Target, a VOC family protein from Streptosporangiaceae (possibly a single domain of it): MTLGITHLVHANVVCADFDRSFDFYTRVLGARLIGRVFEFDAAADFQAILDVTGSVRCKAALLTWSDDDAATYLDLLCFADERGEPVPRTAKQPGLARLGLRVRDMTATLARIREHDVPVVAGPVTLTPMPGRHRHVLTIRDPDGTMLNLMEFPELGSGRG

Starting design, a 67-residue minibinder: DRNSPRGLRARIMKLFKHLVRVVDAAPDKQSDAVKQLNKLINQLFMALSAGNPVDVDEIGREGEALM

Structure prediction before any mutation:
Amino acid sequence: MTLGITHLVHANVVCADFDRSFDFYTRVLGARLIGRVFEFDAAADFQAILDVTGSVRCKAALLTWSDDDAATYLDLLCFADERGEPVPRTAKQPGLARLGLRVRDMTATLARIREHDVPVVAGPVTLTPMPGRHRHVLTIRDPDGTMLNLMEFPELGSGRG
Amino acid sequence: DRNSPRGLRARIMKLFKHLVRVVDAAPDKQSDAVKQLNKLINQLFMALSAGNPVDVDEIGREGEALM
């Protein structure tokens, strides 16, 4: 018998400055807020499941790029009373490295990335992992250094830009 | 497959969005009905964020009764 894992529910991204990261994901990357922004004090059960201690004021938002209510969503979380320093990861550093986000049009994506002065780590690069399959990939970082791969899959009917 | 894990989560998400819209549209944000709707919304948020168990059908019925 397996554990019965069925899908990836969300990815959680902790940020040092909620408004900065919220604006980045919504205004720059086009994510939509699901419901509302929540501010709450972390209760003992929330602290226990995250293996943290002490009462901590939290600010959170659920963000999506999908109209599918079953799709994986982003859980943006800020611990307002504790100031952790970002630890920007390199691609070879073990652990969770990056999130992959599909974009419809790399040209439009680059224009928007440059308009908002988003730091580019690498690319765009065209990868051809097998004949007839290519993708255009751009690597950026969010405001806390989280690495994001923005990927266009031209053979899957990307919009024309 | 509304009773699968993905289907259940989709129903939780849909109800969460619906109740938030109802509260956002309410003329009196301090009414007892809105306060109770916000408790239901918080339960749905904790289900979506922390995986807390919820009975989505019961929350749906409770929400309807408050409207």

The site combines target strands (His10, Phe38, Phe40, Leu62, Tyr73, Asp75), the loops around His7, Ile34 and Asp69, and a helix bearing Phe46. Binder helix 1 lies mainly along the loops, and helix 2 mainly against the strands and the target helix. All structures and changes in binding described here are computed, and none has been confirmed by measurement.

The V20S mutant shows much poorer predicted binding than the starting design. In binder helix 1, Val20 rests against target Gly35, whereas the serine mutant cannot be placed reliably on the target. Glycine leaves its backbone exposed, and a small hydroxyl side chain probably covers that surface less well than valine.

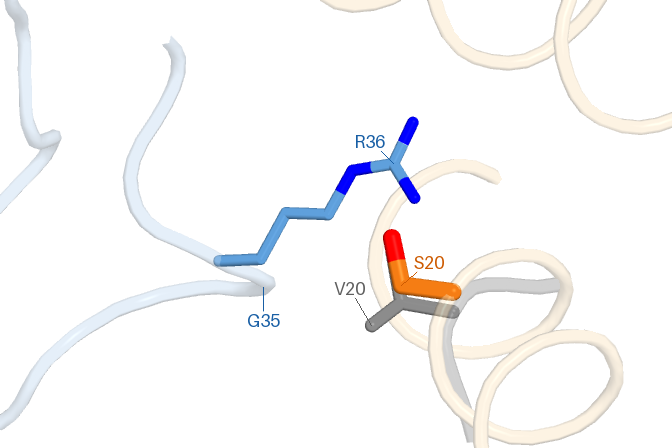
V20S beside target Gly35 and Arg36, with the old side chain in gray, the new one in orange and target residues in blue. In every panel, a dashed line is a polar contact in that particular model; the text goes by what most predictions agree on, which may be fewer bonds.

L48K is predicted to weaken binding severely. Leu48, in binder helix 2, packs against target Leu62 and Tyr73 while its backbone hydrogen-bonds to His10 and Tyr73. The mutant yields no dependable complex, plausibly because lysine brings a charge into a largely nonpolar contact.

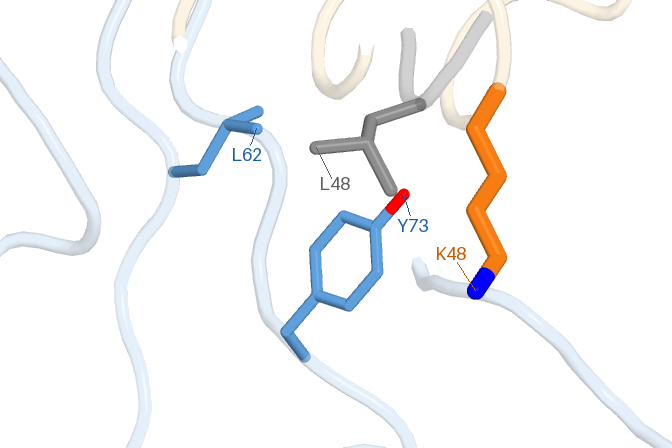
L48K with target Leu62 and Tyr73.

I41G appears to be a large loss for computed binding. Ile41 of binder helix 2 leans on target Phe38, and with glycine the binding mode becomes uncertain. Removing the side chain may both uncover the aromatic ring and loosen the helix.

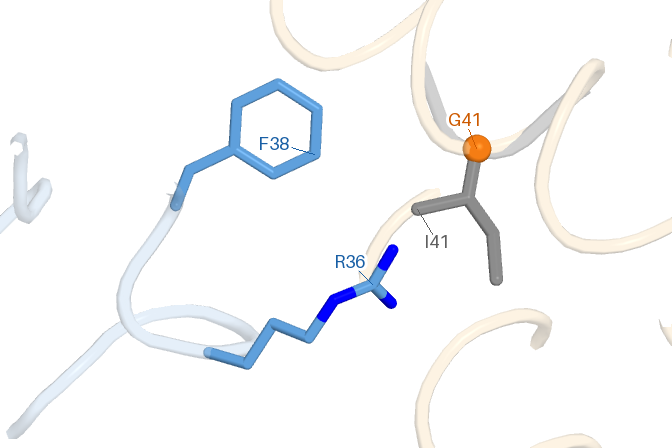
I41G with target Arg36 and Phe38.

For the binder carrying M13S, predicted association is disfavored relative to the best design so far, still the starting sequence. Met13 in helix 1 spans target Ile34, Asp69 and Tyr73, but serine reaches only Asp69. New contacts elsewhere, from binder Val20 to target Arg36, Asn42 to Phe38 and Phe45 to Ala60, apparently do not make up for the long nonpolar side chain.

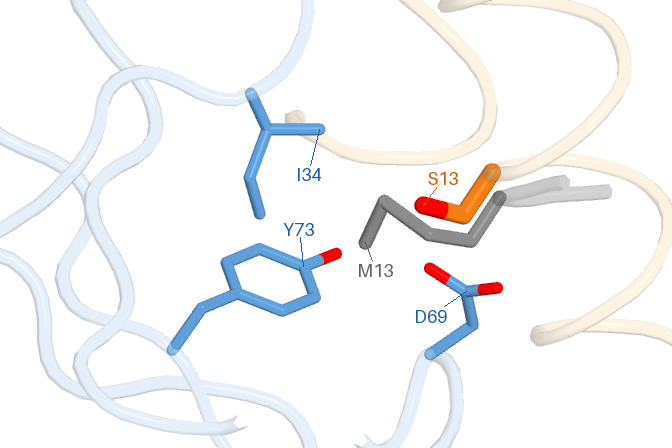
M13S with target Ile34, Asp69 and Tyr73.

Against the best design so far, the F16H mutant loses heavily on predicted affinity. Phe16 of helix 1 covers target Ile34, Gly35 and Phe38, and no credible bound arrangement emerges with histidine. Its smaller, more polar ring is presumably a poor match for this hydrophobic patch.

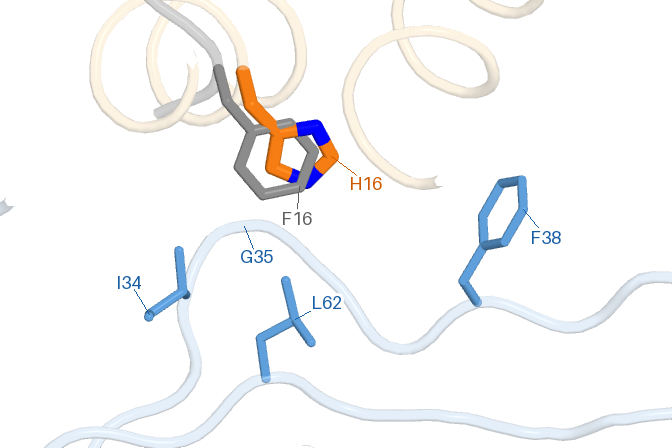
F16H with target Ile34, Gly35, Phe38 and Leu62.

N52K is a probable improvement in modelled binding. Asn52, in a binder loop just beyond helix 2, has no consistent contact with the target, whereas lysine forms a salt bridge with target Asp45. Binder Phe45 also picks up target Ala60. The new charge pair is the likeliest source of the gain, and N52K is carried forward.

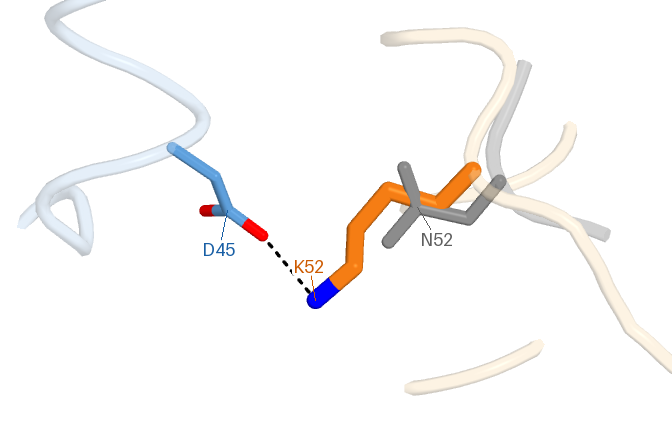
N52K with target Asp45.

The N42W mutant shows better predicted binding than the N52K design. Asn42 of helix 2 only grazes target Phe38, while tryptophan lies against both Phe38 and Phe40. The broad indole ring probably buries aromatic surface that asparagine leaves open. The best design so far now carries N42W and N52K.

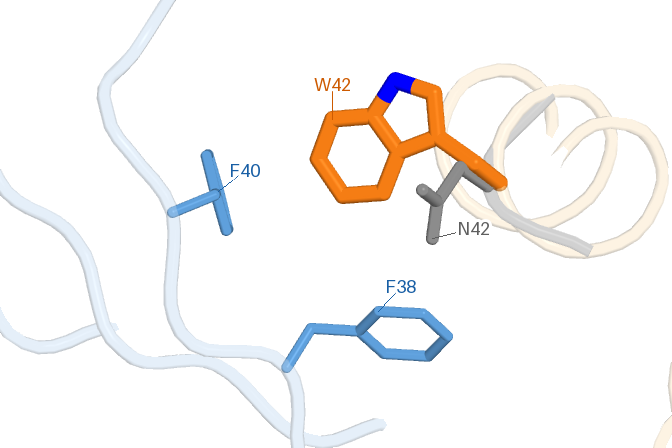
N42W with target Phe38 and Phe40.

F16L is expected to weaken binding sharply. Leucine keeps only marginal contact with target Ile34, Gly35 and Phe38, all of which phenylalanine packs against, and binder Pro5 loses target Thr6. Hydrophobicity alone therefore seems insufficient at position 16, where the reach and flat face of the ring may also matter.

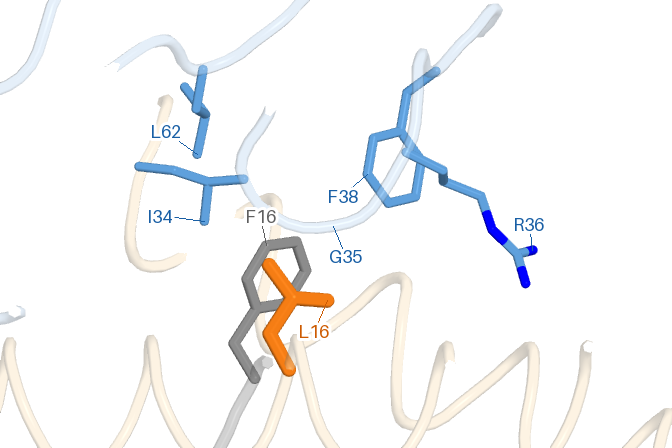
F16L with target Ile34, Gly35, Arg36, Phe38 and Leu62.

M13S, now made in the N42W/N52K background, amounts to a loss for predicted binding. Serine again retains target Asp69 while giving up Ile34 and Tyr73, and here the contact of binder Pro5 with target Thr6 also disappears. Agreement between the two backgrounds supports the inference that methionine is valuable for bridging these hydrophobic residues.

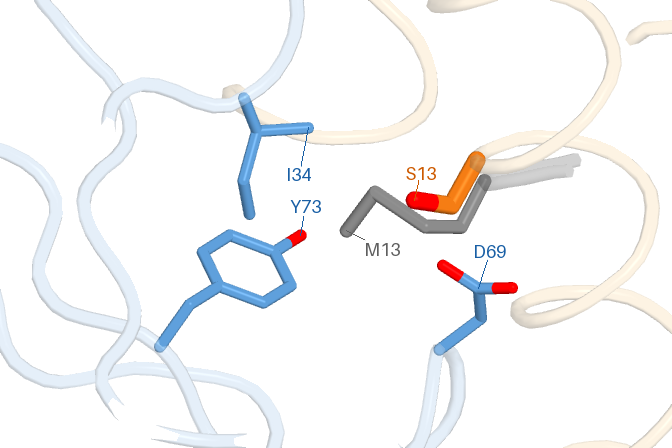
M13S in the N42W/N52K background, with target Ile34, Asp69 and Tyr73.

For the binder carrying R9A, computed association is strongly disfavored relative to the best design so far. Arg9 in helix 1 hydrogen-bonds to target His7 and to the backbone of Ala70 and Ala71, and packs against Val9, Ala70 and Tyr73. Alanine cannot supply those side-chain hydrogen bonds, but the mutant has no well-defined placement from which to establish a cause.

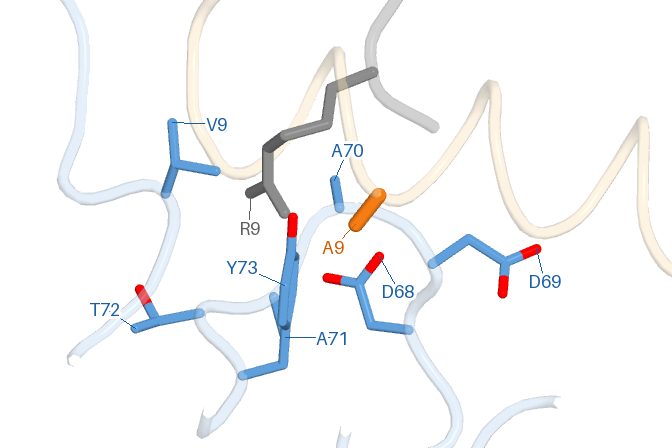
R9A, overlaid on the pose of the earlier design, with target Val9 and the segment from Asp68 to Tyr73.

Against the best design so far, the R9F mutant loses by a wide margin on predicted affinity. Phenylalanine restores bulk but offers no hydrogen bonds to target His7 or the loop backbone, and the modelled complex is again unreliable. A rigid ring may be hard to accommodate among these polar groups.

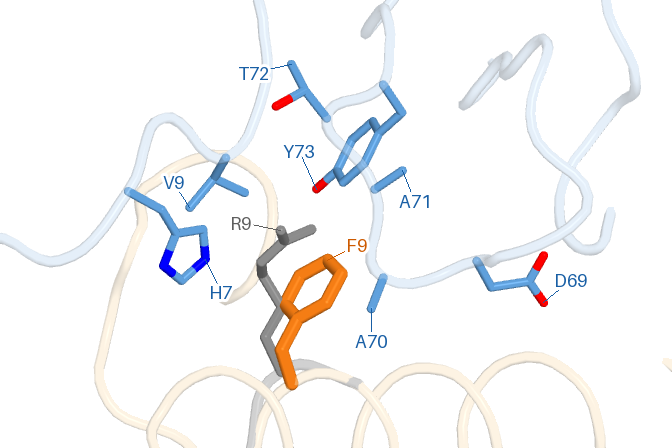
R9F with target His7, Val9 and the segment from Asp69 to Tyr73.

R9P is probably neutral for modelled binding. Proline gives up the hydrogen bonds of arginine and merely brushes target His7, while binder Met46 gains a contact with target Asp45. The contacts do not explain why proline is tolerated when alanine is not, and the result argues against treating these hydrogen bonds as indispensable. Arg9 stays in the best design so far.

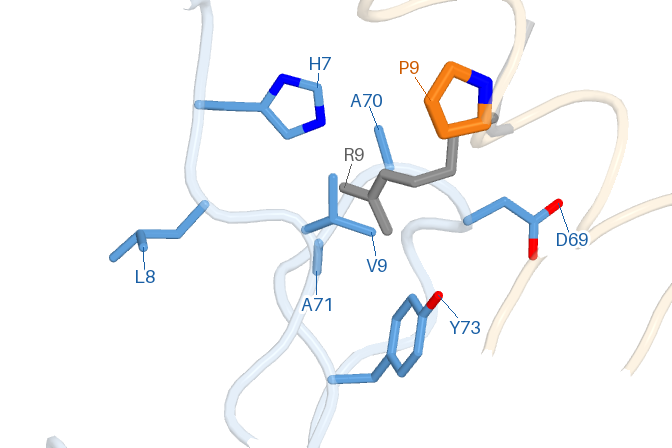
R9P with target His7, Leu8, Val9, Asp69, Ala70, Ala71 and Tyr73.

The A50I mutant shows essentially unchanged predicted binding. Ala50 in helix 2 touches target Phe46, and isoleucine extends the contact to Asp45 and Ile49. There appears to be room here, but the added packing brings no clear benefit and the mutation is not kept.

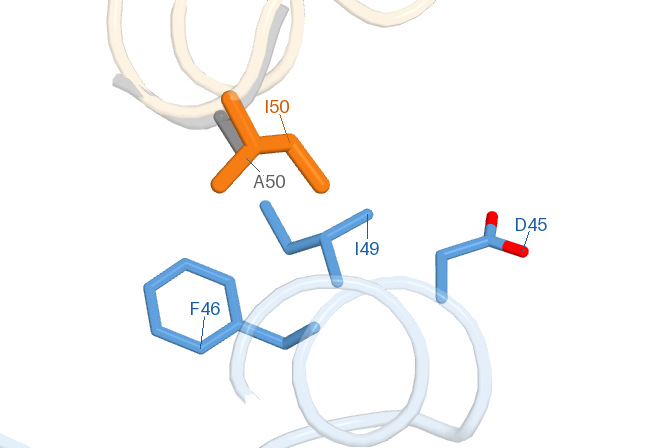
A50I with target Asp45, Phe46 and Ile49.

P5Q has no appreciable effect on predicted binding. Pro5, near the start of helix 1, sits against target Thr6, which glutamine only skims. This peripheral contact probably contributes little, and proline is retained.

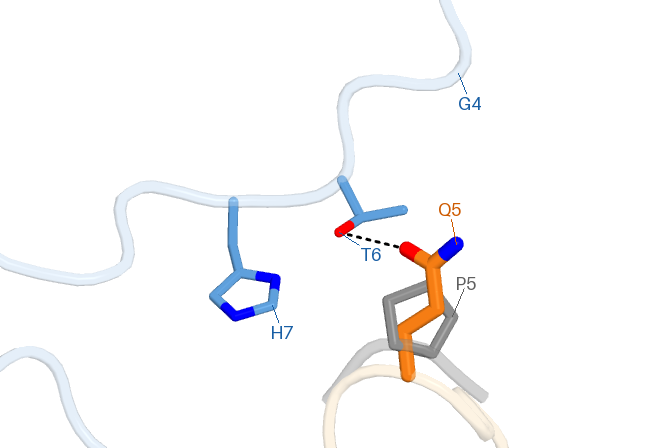
P5Q with target Gly4, Thr6 and His7.

R9Q emerges as a gain for computed binding. Glutamine preserves the hydrogen bonds to target His7 and the backbone of Ala70 and Ala71, and still packs against Ala70, but it leaves Val9 and Tyr73. A shorter, neutral amide may satisfy the same partners without the cost of partly burying a charge, although this does not account for the tolerance of proline. R9Q joins N42W and N52K in the best design so far.

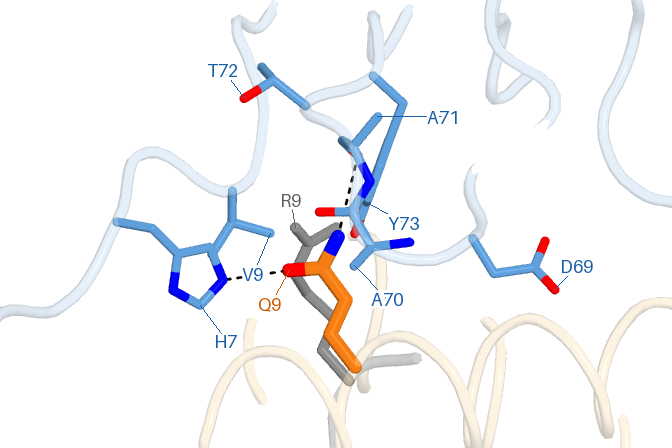
R9Q with target His7, Val9 and the segment from Asp69 to Tyr73.

For the binder carrying V20R, predicted association is strongly disfavored relative to the best design so far. Arginine keeps the contact that valine makes with target Gly35 and adds a hydrogen bond to its backbone. However, it brings positive charge close to target Arg36, and the salt bridge that binder Asp24 now makes with that residue is lost. Repulsion probably outweighs the new bond; taken with V20S, this suggests a preference for a compact nonpolar residue.

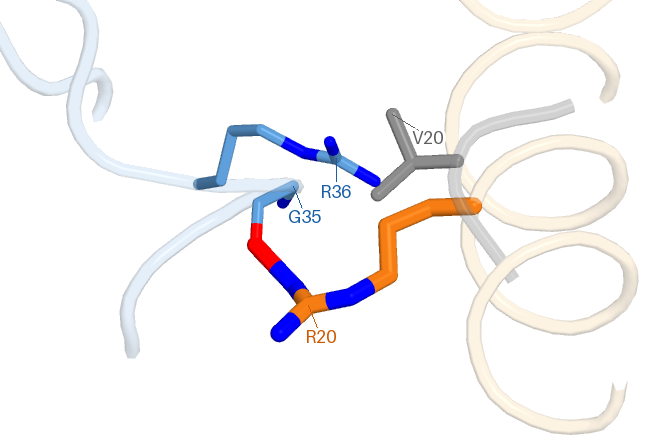
V20R with target Gly35 and Arg36.

Against the best design so far, the K52R mutant ties on predicted affinity. Arginine forms a salt bridge with target Asp45 just as lysine does, suggesting that the positive charge matters more than the group carrying it. Lysine remains in place.

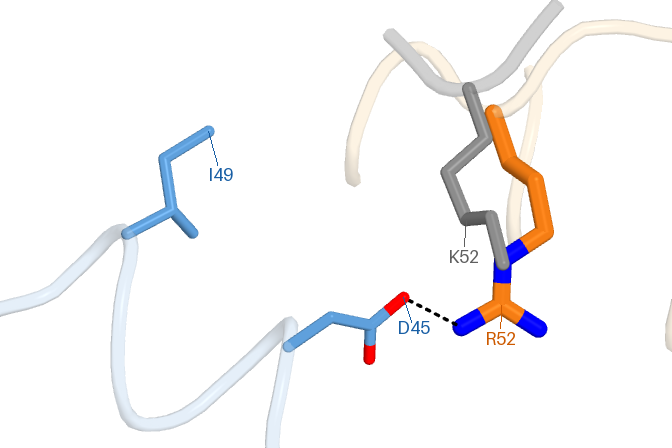
K52R with target Asp45 and Ile49.

F16I is a probable impairment of modelled binding. Isoleucine loses target Gly35 and Phe38 and makes only slight contact with Ile34, from which binder Lys17 also withdraws. Elsewhere, binder Gln9 gains a hydrogen bond to the backbone of target Asp69 and packing against Tyr73, and binder Phe45 meets target Ala60. These adjustments may soften the penalty, but isoleucine, like leucine, seems unable to replace the ring.

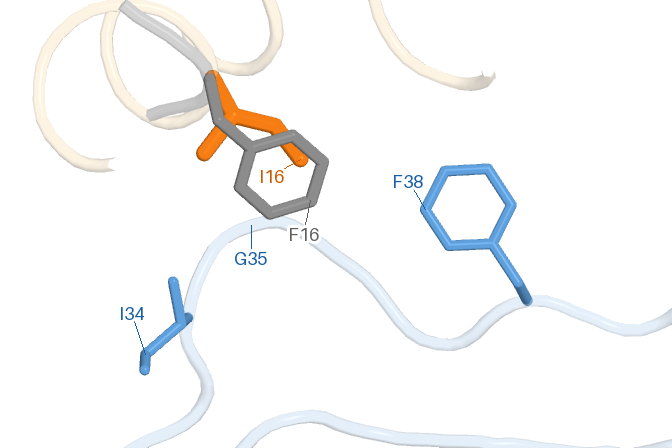
F16I with target Ile34, Gly35 and Phe38.

The F16Y mutant shows about the same predicted binding as the best design so far. Tyrosine maintains the packing against target Ile34, Gly35 and Phe38 and adds a hydrogen bond to the backbone of Arg36, a residue that binder Val20 now also touches. The shared six-membered aromatic ring appears to be what counts, with no net return from the hydroxyl, so Phe16 is kept.

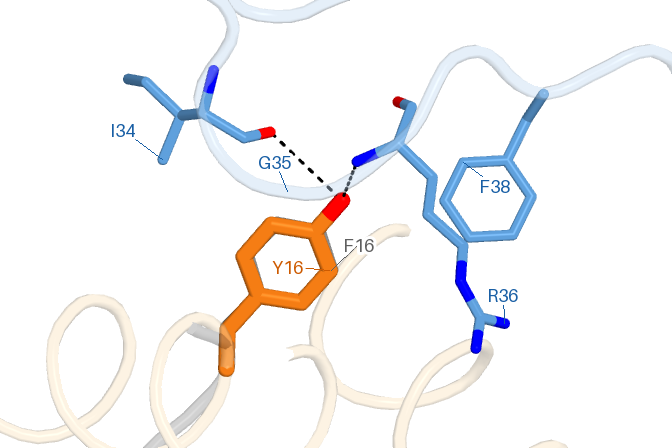
F16Y with target Ile34, Gly35, Arg36 and Phe38.

The best design overall combines R9Q, N42W and N52K. It has a confidently modelled interface and is predicted to bind far better than the starting design.

Final design: DRNSPRGLQARIMKLFKHLVRVVDAAPDKQSDAVKQLNKLIWQLFMALSAGKPVDVDEIGREGEALM

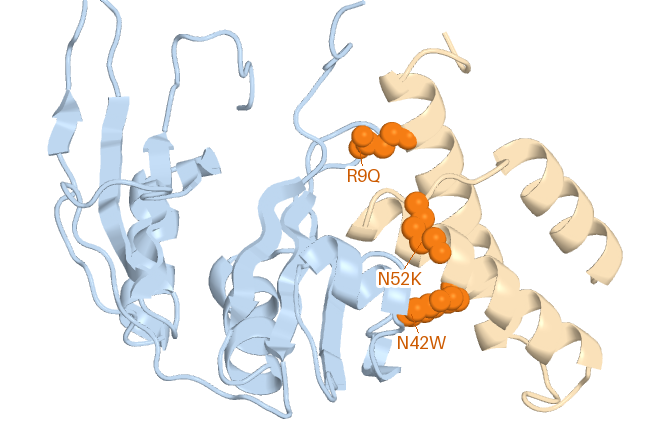
The whole final complex, with the target in pale blue, the binder in pale orange and side chains that differ from the starting design as orange spheres.

For this target, the predictions favor close hydrophobic coverage of the surface formed by Ile34, Gly35, Phe38, Phe40, Leu62 and Tyr73. On binder helix 1, that means a long nonpolar side chain such as methionine at 13, phenylalanine or tyrosine at 16, and a compact nonpolar residue such as valine at 20. On helix 2, it means isoleucine at 41, tryptophan at 42 and leucine at 48, alongside Phe45, which packs in the same region but is untested. Around this core, the predictions favor glutamine at binder position 9, facing target His7 and the backbone of Ala70 and Ala71, and lysine or arginine at 52, facing target Asp45. Binder positions 5 and 50 tolerate the substitutions tried.

The predictions disfavor serine at binder positions 13 and 20, glycine at 41, histidine or branched aliphatic residues at 16, and alanine or phenylalanine at 9. They also argue against positive charge at 48, beside target Leu62 and Tyr73, or at 20, beside target Arg36. Extra contacts alone do not ensure better predicted binding.